Engineer: The target is shikimate kinase from Bacilli: MRIQIIGGSGTGKSTLGKWIGQQEGIPWIDTDHYLWKDRTFTEKRSIAERYALYRSDIEQHRHYIVSGSVFSWNPDGFADRELLVFLRLNEDMRMERLIQREQARYPDFTGSNEFLDWCRTYLTATDPAMIGTLAEHRFQMEQSVSPIIQIDAALPTDVIYRHIKSAYETLSEA

The starting design is a 66-residue minibinder: MTKKELLKLAISLGPGAVFTFDPEDMKKEYERLKKFAKLKKRTKGKPESEYTPEEKKEKKEFYKSI

In silico complex, binder last:
Amino acid sequence: MRIQIIGGSGTGKSTLGKWIGQQEGIPWIDTDHYLWKDRTFTEKRSIAERYALYRSDIEQHRHYIVSGSVFSWNPDGFADRELLVFLRLNEDMRMERLIQREQARYPDFTGSNEFLDWCRTYLTATDPAMIGTLAEHRFQMEQSVSPIIQIDAALPTDVIYRHIKSAYETLSEA
Amino acid sequence: MTKKELLKLAISLGPGAVFTFDPEDMKKEYERLKKFAKLKKRTKGKPESEYTPEEKKEKKEFYKSI
């Protein structure tokens, strides 16, 4: 089983990835882990460094769940993927989830920050090289060598998992 | 038409086909995939540099509908 999950921030792709990894007994890899040099979220790693760390982690596994995208780092990063899952969510719901998460995480949260401002551009950003935007997600779907399913992220995590499992089993029967 | 039949259709179309799980309208999803299937048949063996302007537009619209 080699599955990638993409979707905008706030769609729950990491929660889903962790849950599937636990249920299937396979490694879960979160691409957000490679983005920042440290836990302060103040300085991004270079593209080359992100991809090198990703490749080092994933090369050792015949099975994986990856949440997030490395396509803009190197399009070959998912060449062996069997299924791409695209999580969709209504933008008002997605932004509400993100605001609530920021409130819970930061005691001094004032209702907005640079991260939320960036998240608000998900639909409107046009550069397909811009990681975590709909433009980048659509471009990698266009270039995909694997089947793609899209699923409503408003559904409960266990329902989304059952849909992914059903799709993967159907793919394996073909 | 069942969800499994639509998924099998999407798989049979090969790379780049997108299936919406639990579509609001199963007939609309089938028509979307059928339109993509016609595009893939017309463009079989043809590099994208040789697509007509209309074929390029149809491909772009498929992914915008996602």

Where do they meet?

Analyst: The binder's strand pairs with target strand I148 to Q150. Its first helix lies against target A167, T170 and L171, and its third against R138, M141 and E142. All structures and binding changes here are computed, not measured.

Engineer: Binder L7, in the first helix, touches target A167 and T170. Is binding lost with L7F?

Analyst: No, predicted binding improves, making this candidate the incumbent. The ring also reaches target I149 and L171, probably burying more nonpolar surface.

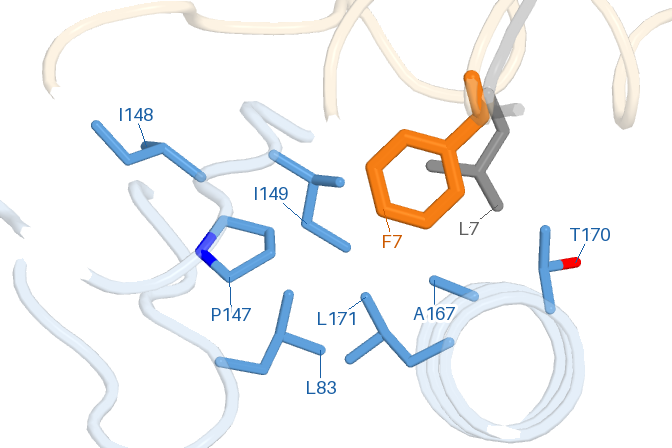
L7F near target I149, A167 and L171, with the old side chain gray, the new orange and target residues blue. These views use one predicted model apiece and draw its polar contacts as dashes; some don't hold up in repeat predictions, and the text doesn't count them.

Engineer: In that helix, K8 touches target T170 and pairs with E173, while I11 meets target P147 and L171. Is F7L+K8F+I11L favourable?

Analyst: Yes, favourable in the model, and it becomes the incumbent. L7 gives up the ring's extra contacts, but F8 lies along target T170, E173 and A174, and L11 adds target A167 and T170. Wider coverage of that helix may explain the joint gain.

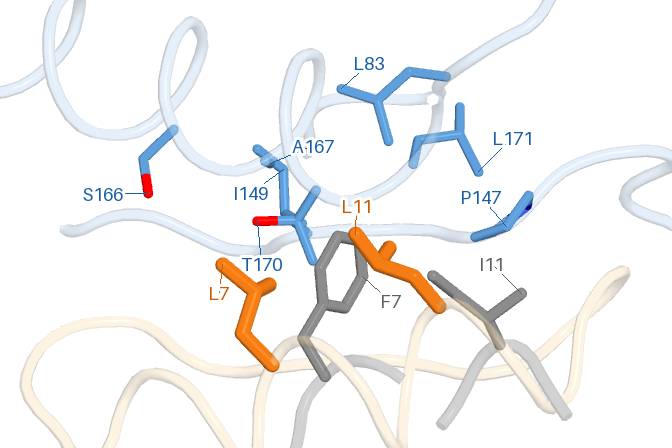
I11L and F7L beside target P147, A167, T170 and L171.

Engineer: The backbone of K64, in the third helix, hydrogen-bonds to target R138. Does K64N weaken or strengthen the grip?

Analyst: Neither, the predicted grip is essentially unchanged, so the incumbent stays. Asparagine keeps the bond, which needs no particular side chain.

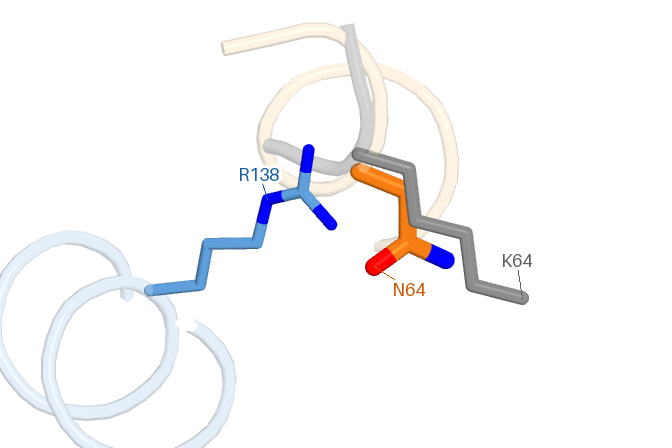
K64N beside target R138.

Engineer: Binder A17 pairs backbones with target I148, T20 packs against and hydrogen-bonds to target Q150, and K60 forms a salt bridge with target E142. Is binding preserved, improved or reduced following A17V+T20S+K60N?

Analyst: Greatly reduced, by prediction. S20 keeps its hydrogen bond, but V17 loses the pairing and N60 the bridge. Either loss could matter.

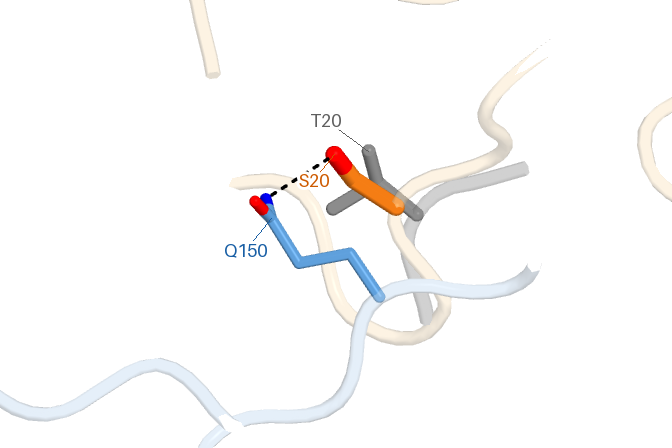
T20S beside target Q150.

Engineer: Binder L9 has no steady contact, L11 touches target P147, A167, T170 and L171, and terminal I66 meets target F86 and M141. Is binding lost with L9F+L11M+I66V?

Analyst: No, a gain is predicted, and this is the new incumbent. F9 still has no steady partner, M11 drops A167 and V66 drops F86, so the contacts don't explain it.

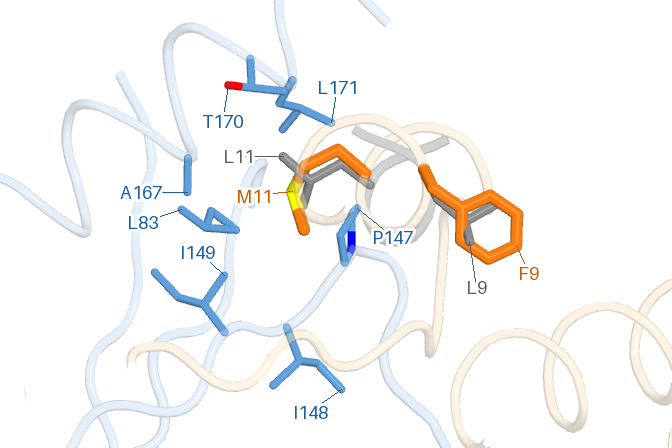
L11M and L9F, with target P147, T170 and L171.

Engineer: F21, just past the binder's strand, nestles among target I149, I151, H163 and A167. Is F21R favourable?

Analyst: No, strongly unfavourable in the model, which cannot place the binder reliably. This largely nonpolar pocket probably resists burying a charge.

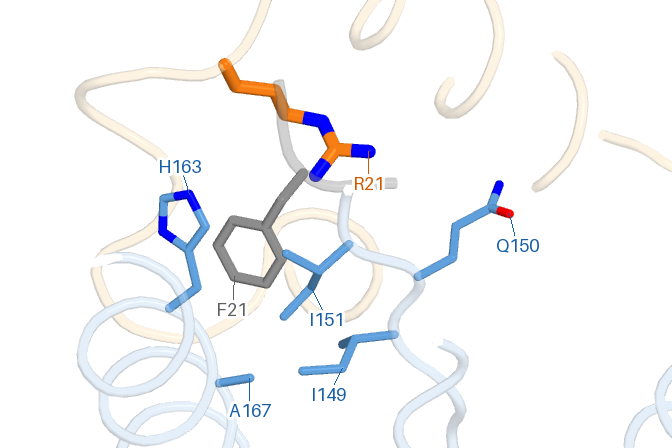
F21R laid onto the incumbent's pose, near target I149, I151 and H163.

Engineer: Binder P15 touches target V145, F19 pairs backbones with target I148 and Q150, and loop residue E48 hydrogen-bonds to target Q143 near E142. Does P15L+F19Y+E48Q weaken or strengthen the grip?

Analyst: It weakens the predicted grip sharply. L15 only grazes target P147, Y19 keeps just the Q150 bond, and Q48 disengages. Frayed pairing may outweigh any relief of charge repulsion.

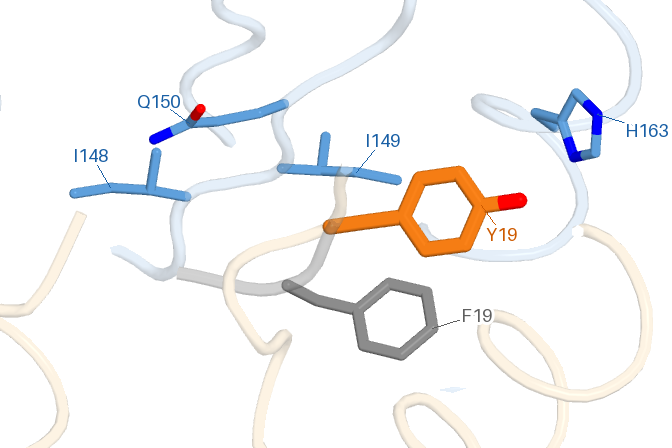
F19Y beside target I148, I149 and Q150.

Engineer: Binder M11 touches target P147, T170 and L171, V66 touches target M141, and loop residue Y51 has no steady partner. How does binding fare following M11L+Y51F+V66I?

Analyst: It is predicted to be preserved, and the incumbent stays. L11 regains target A167 and I66 target F86, while F51 stays unengaged. Extra contacts need not bring a gain.

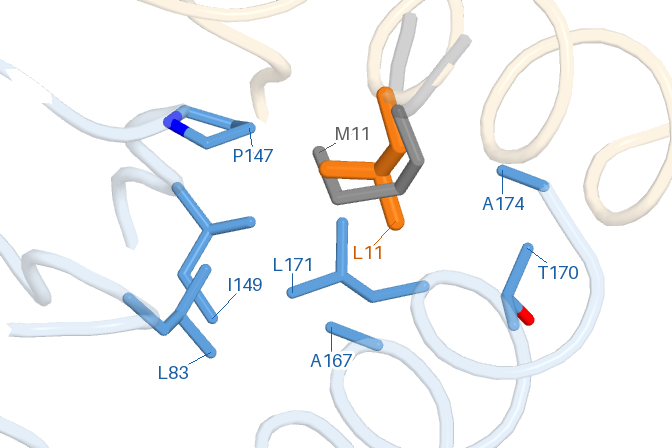
M11L among target P147, A167, T170 and L171.

Engineer: Binder P15 rests on target V145, F21 fills its pocket, and K60 grazes target E142. Is binding lost with P15I+F21S+K60R?

Analyst: Yes, predicted binding declines steeply, leaving no reliable placement. Small, polar serine probably leaves the pocket empty, though the other changes may contribute.

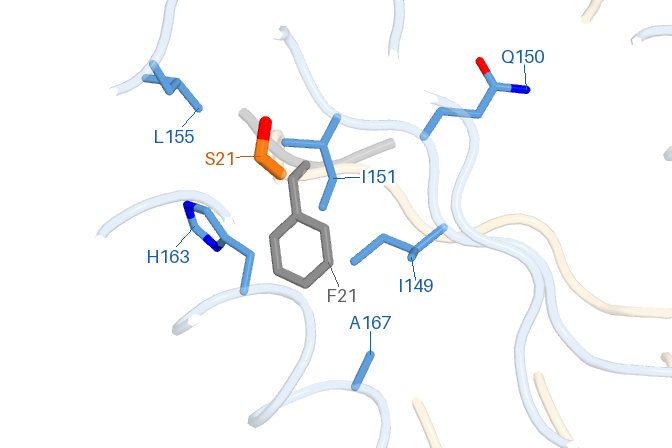
F21S near target I149, I151, H163 and A167.

Engineer: Besides pairing strands, binder F19 leans on target I149. Is F19I favourable?

Analyst: No, it is computed to be unfavourable. I19 keeps those contacts, but binder F21 loses target I151, and D22 its bond to target H163. The branched side chain may nudge the following loop.

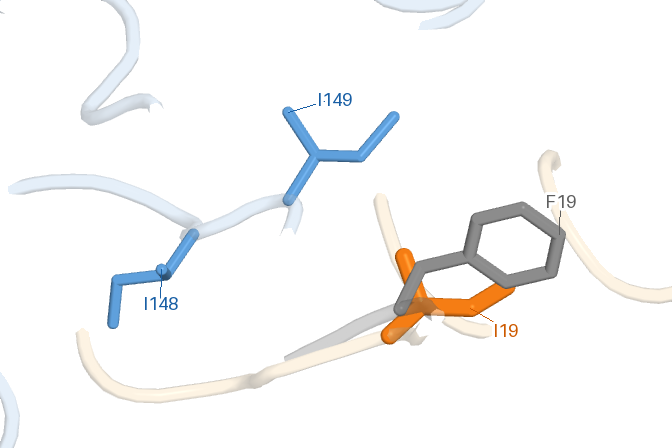
F19I beside target I148 and I149.

Engineer: Binder L7 now touches target S166, A167 and T170. Does L7I loosen or tighten the grip?

Analyst: It loosens the modelled grip greatly. I7 retains only T170, and binder F21 loses target I149, I151 and A167. Branching next to the backbone seems to disturb the neighbouring pocket.

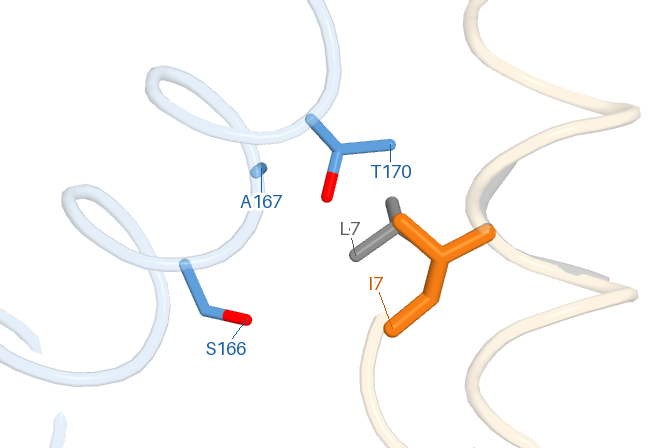
L7I beside target S166, A167 and T170.

Engineer: Binder G14 skims target S146 and P147, K59 bonds to target E142's backbone, and K64 to target R138. Is binding preserved, improved or reduced following G14V+K59R+K64E?

Analyst: Much reduced, in the prediction. R59 forms a salt bridge with E142 and E64 keeps its bond, but V14 has no steady contact and the binder shifts, pulling L7 and F8 off target T170. The loop may need glycine's flexibility, though that change isn't isolated.

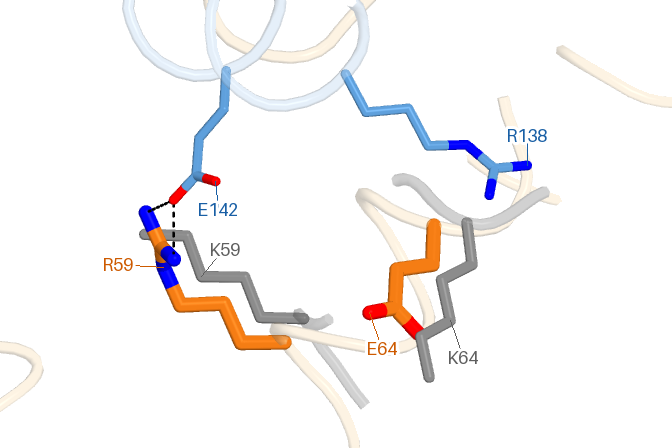
K59R and K64E near target R138 and E142, with the old binder laid onto the new pose.

Engineer: Binder L7 and F8 cover the target helix around T170, while K59 holds target E142. Is binding lost with L7H+F8L+K59L?

Analyst: Yes, predicted binding falls sharply. H7 merely brushes T170, L8 loses target E173 and A174, and L59 lets go. Thinner packing by both binder helices is the likely cause.

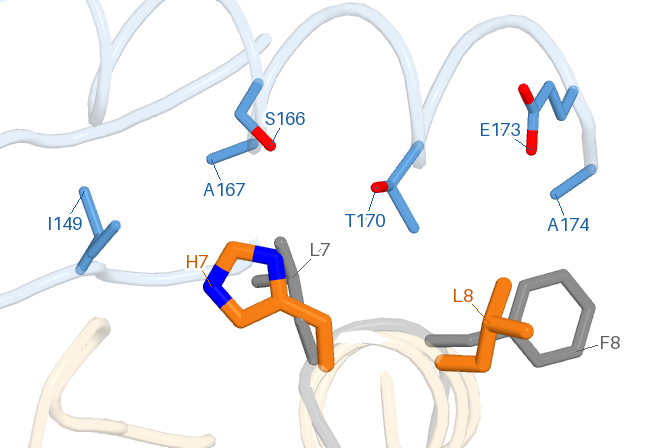
F8L and L7H along target A167, T170, E173 and A174.

Engineer: Binder F21 occupies its pocket, loop residue D25 has no steady contact, and V66 touches target M141. Is F21V+D25N+V66I favourable?

Analyst: Neutral in the model, so the incumbent stays. V21 still touches target I151 and H163, N25 stays free, and I66 adds target F86. Binder M11 now reaches target I149, perhaps compensating for the smaller valine.

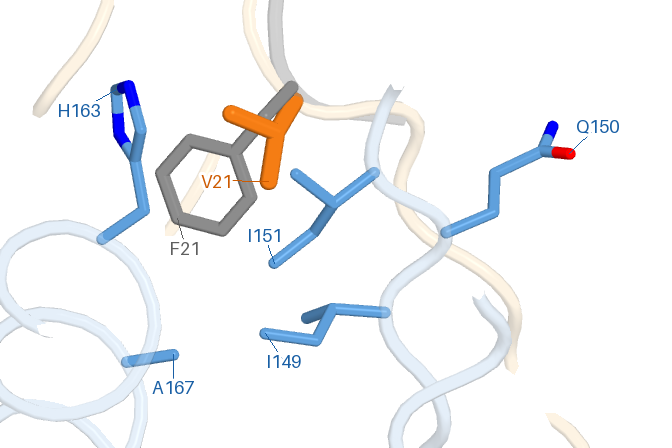
F21V near target I149, I151 and H163.

Engineer: Binder F8 covers target T170, E173 and A174, while G16 and F19 pair backbones with target S146, I148 and Q150. Does F8Y+G16M+F19Y weaken or strengthen the grip?

Analyst: It weakens the predicted grip severely. The binder docks differently, with Y8 on target W118 and T121, M16 on target F41, and Y19 unengaged. The changes may together disfavour the strand pairing.

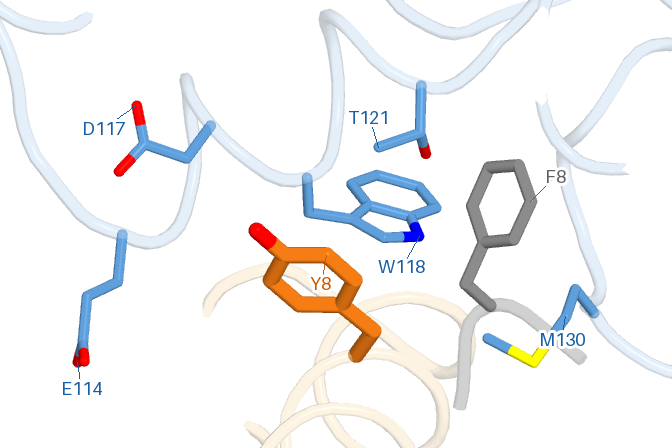
F8Y near target W118 and T121, with the old binder laid onto the new pose.

Engineer: Binder M11 sits between target P147 and L171, G14 skims target S146 and P147, and E48 bonds to target Q143. What happens to binding following M11A+G14H+E48A?

Analyst: Predicted binding is greatly reduced, and no trustworthy arrangement emerges. Alanine may leave a cavity, or histidine may crowd the loop.

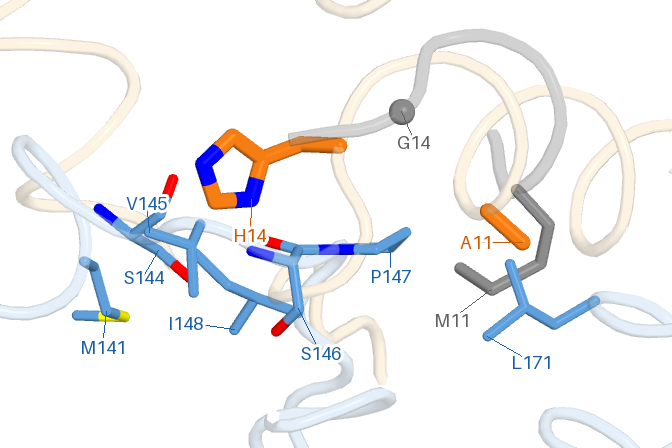
M11A and G14H laid onto the incumbent's pose, near target S146, P147 and L171.

Engineer: Binder F21's ring contacts target I149, I151, H163 and A167. Is binding lost with F21Y?

Analyst: Yes, a large decline is predicted. Y21 gains a hydrogen bond to target S166 but leaves both isoleucines. Accommodating the hydroxyl probably draws the ring off its nonpolar partners.

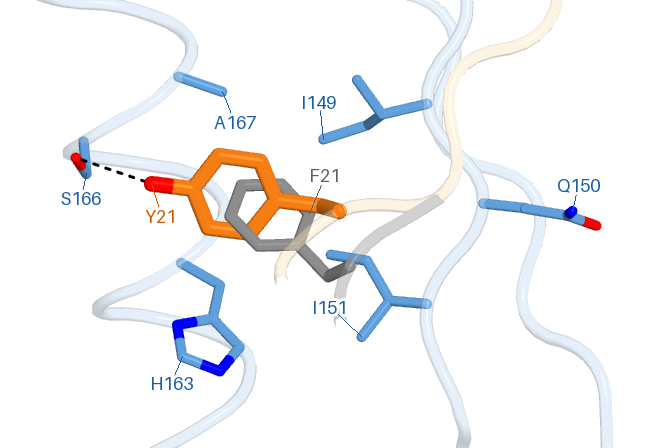
F21Y near target I149, I151, H163 and S166.

Engineer: Which design is best overall?

Analyst: The incumbent, carrying K8F+L9F+I11M+I66V, is predicted to bind far better than the start: MTKKELLFFAMSLGPGAVFTFDPEDMKKEYERLKKFAKLKKRTKGKPESEYTPEEKKEKKEFYKSV

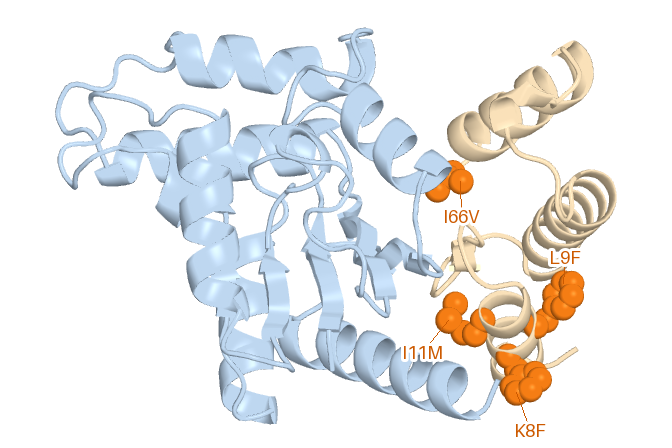
The final complex, with the target pale blue, the binder pale orange and side chains that differ from the start as orange spheres.

Engineer: What does this target want from a binder?

Analyst: The predictions favour backbone pairing from binder G16 through F21 along target S146 to Q150, flanked by nonpolar packing. Binder position 19 does best with phenylalanine. Position 21 suits phenylalanine, with valine tolerated alongside other changes, but no charged or hydroxyl-bearing replacement tried fares well.

In the binder's first helix, they favour leucine or phenylalanine at 7, and disfavour isoleucine there. Combined changes point to phenylalanine at 8 and methionine or leucine at 11, covering the surface around target T170 and L171. Near target R138, M141 and E142, the best design keeps binder K59 and Y63, while 64 accepts asparagine and 66 valine or isoleucine. Replacing binder G14, P15, G16 or A17 looks risky, although those changes only appear in combinations.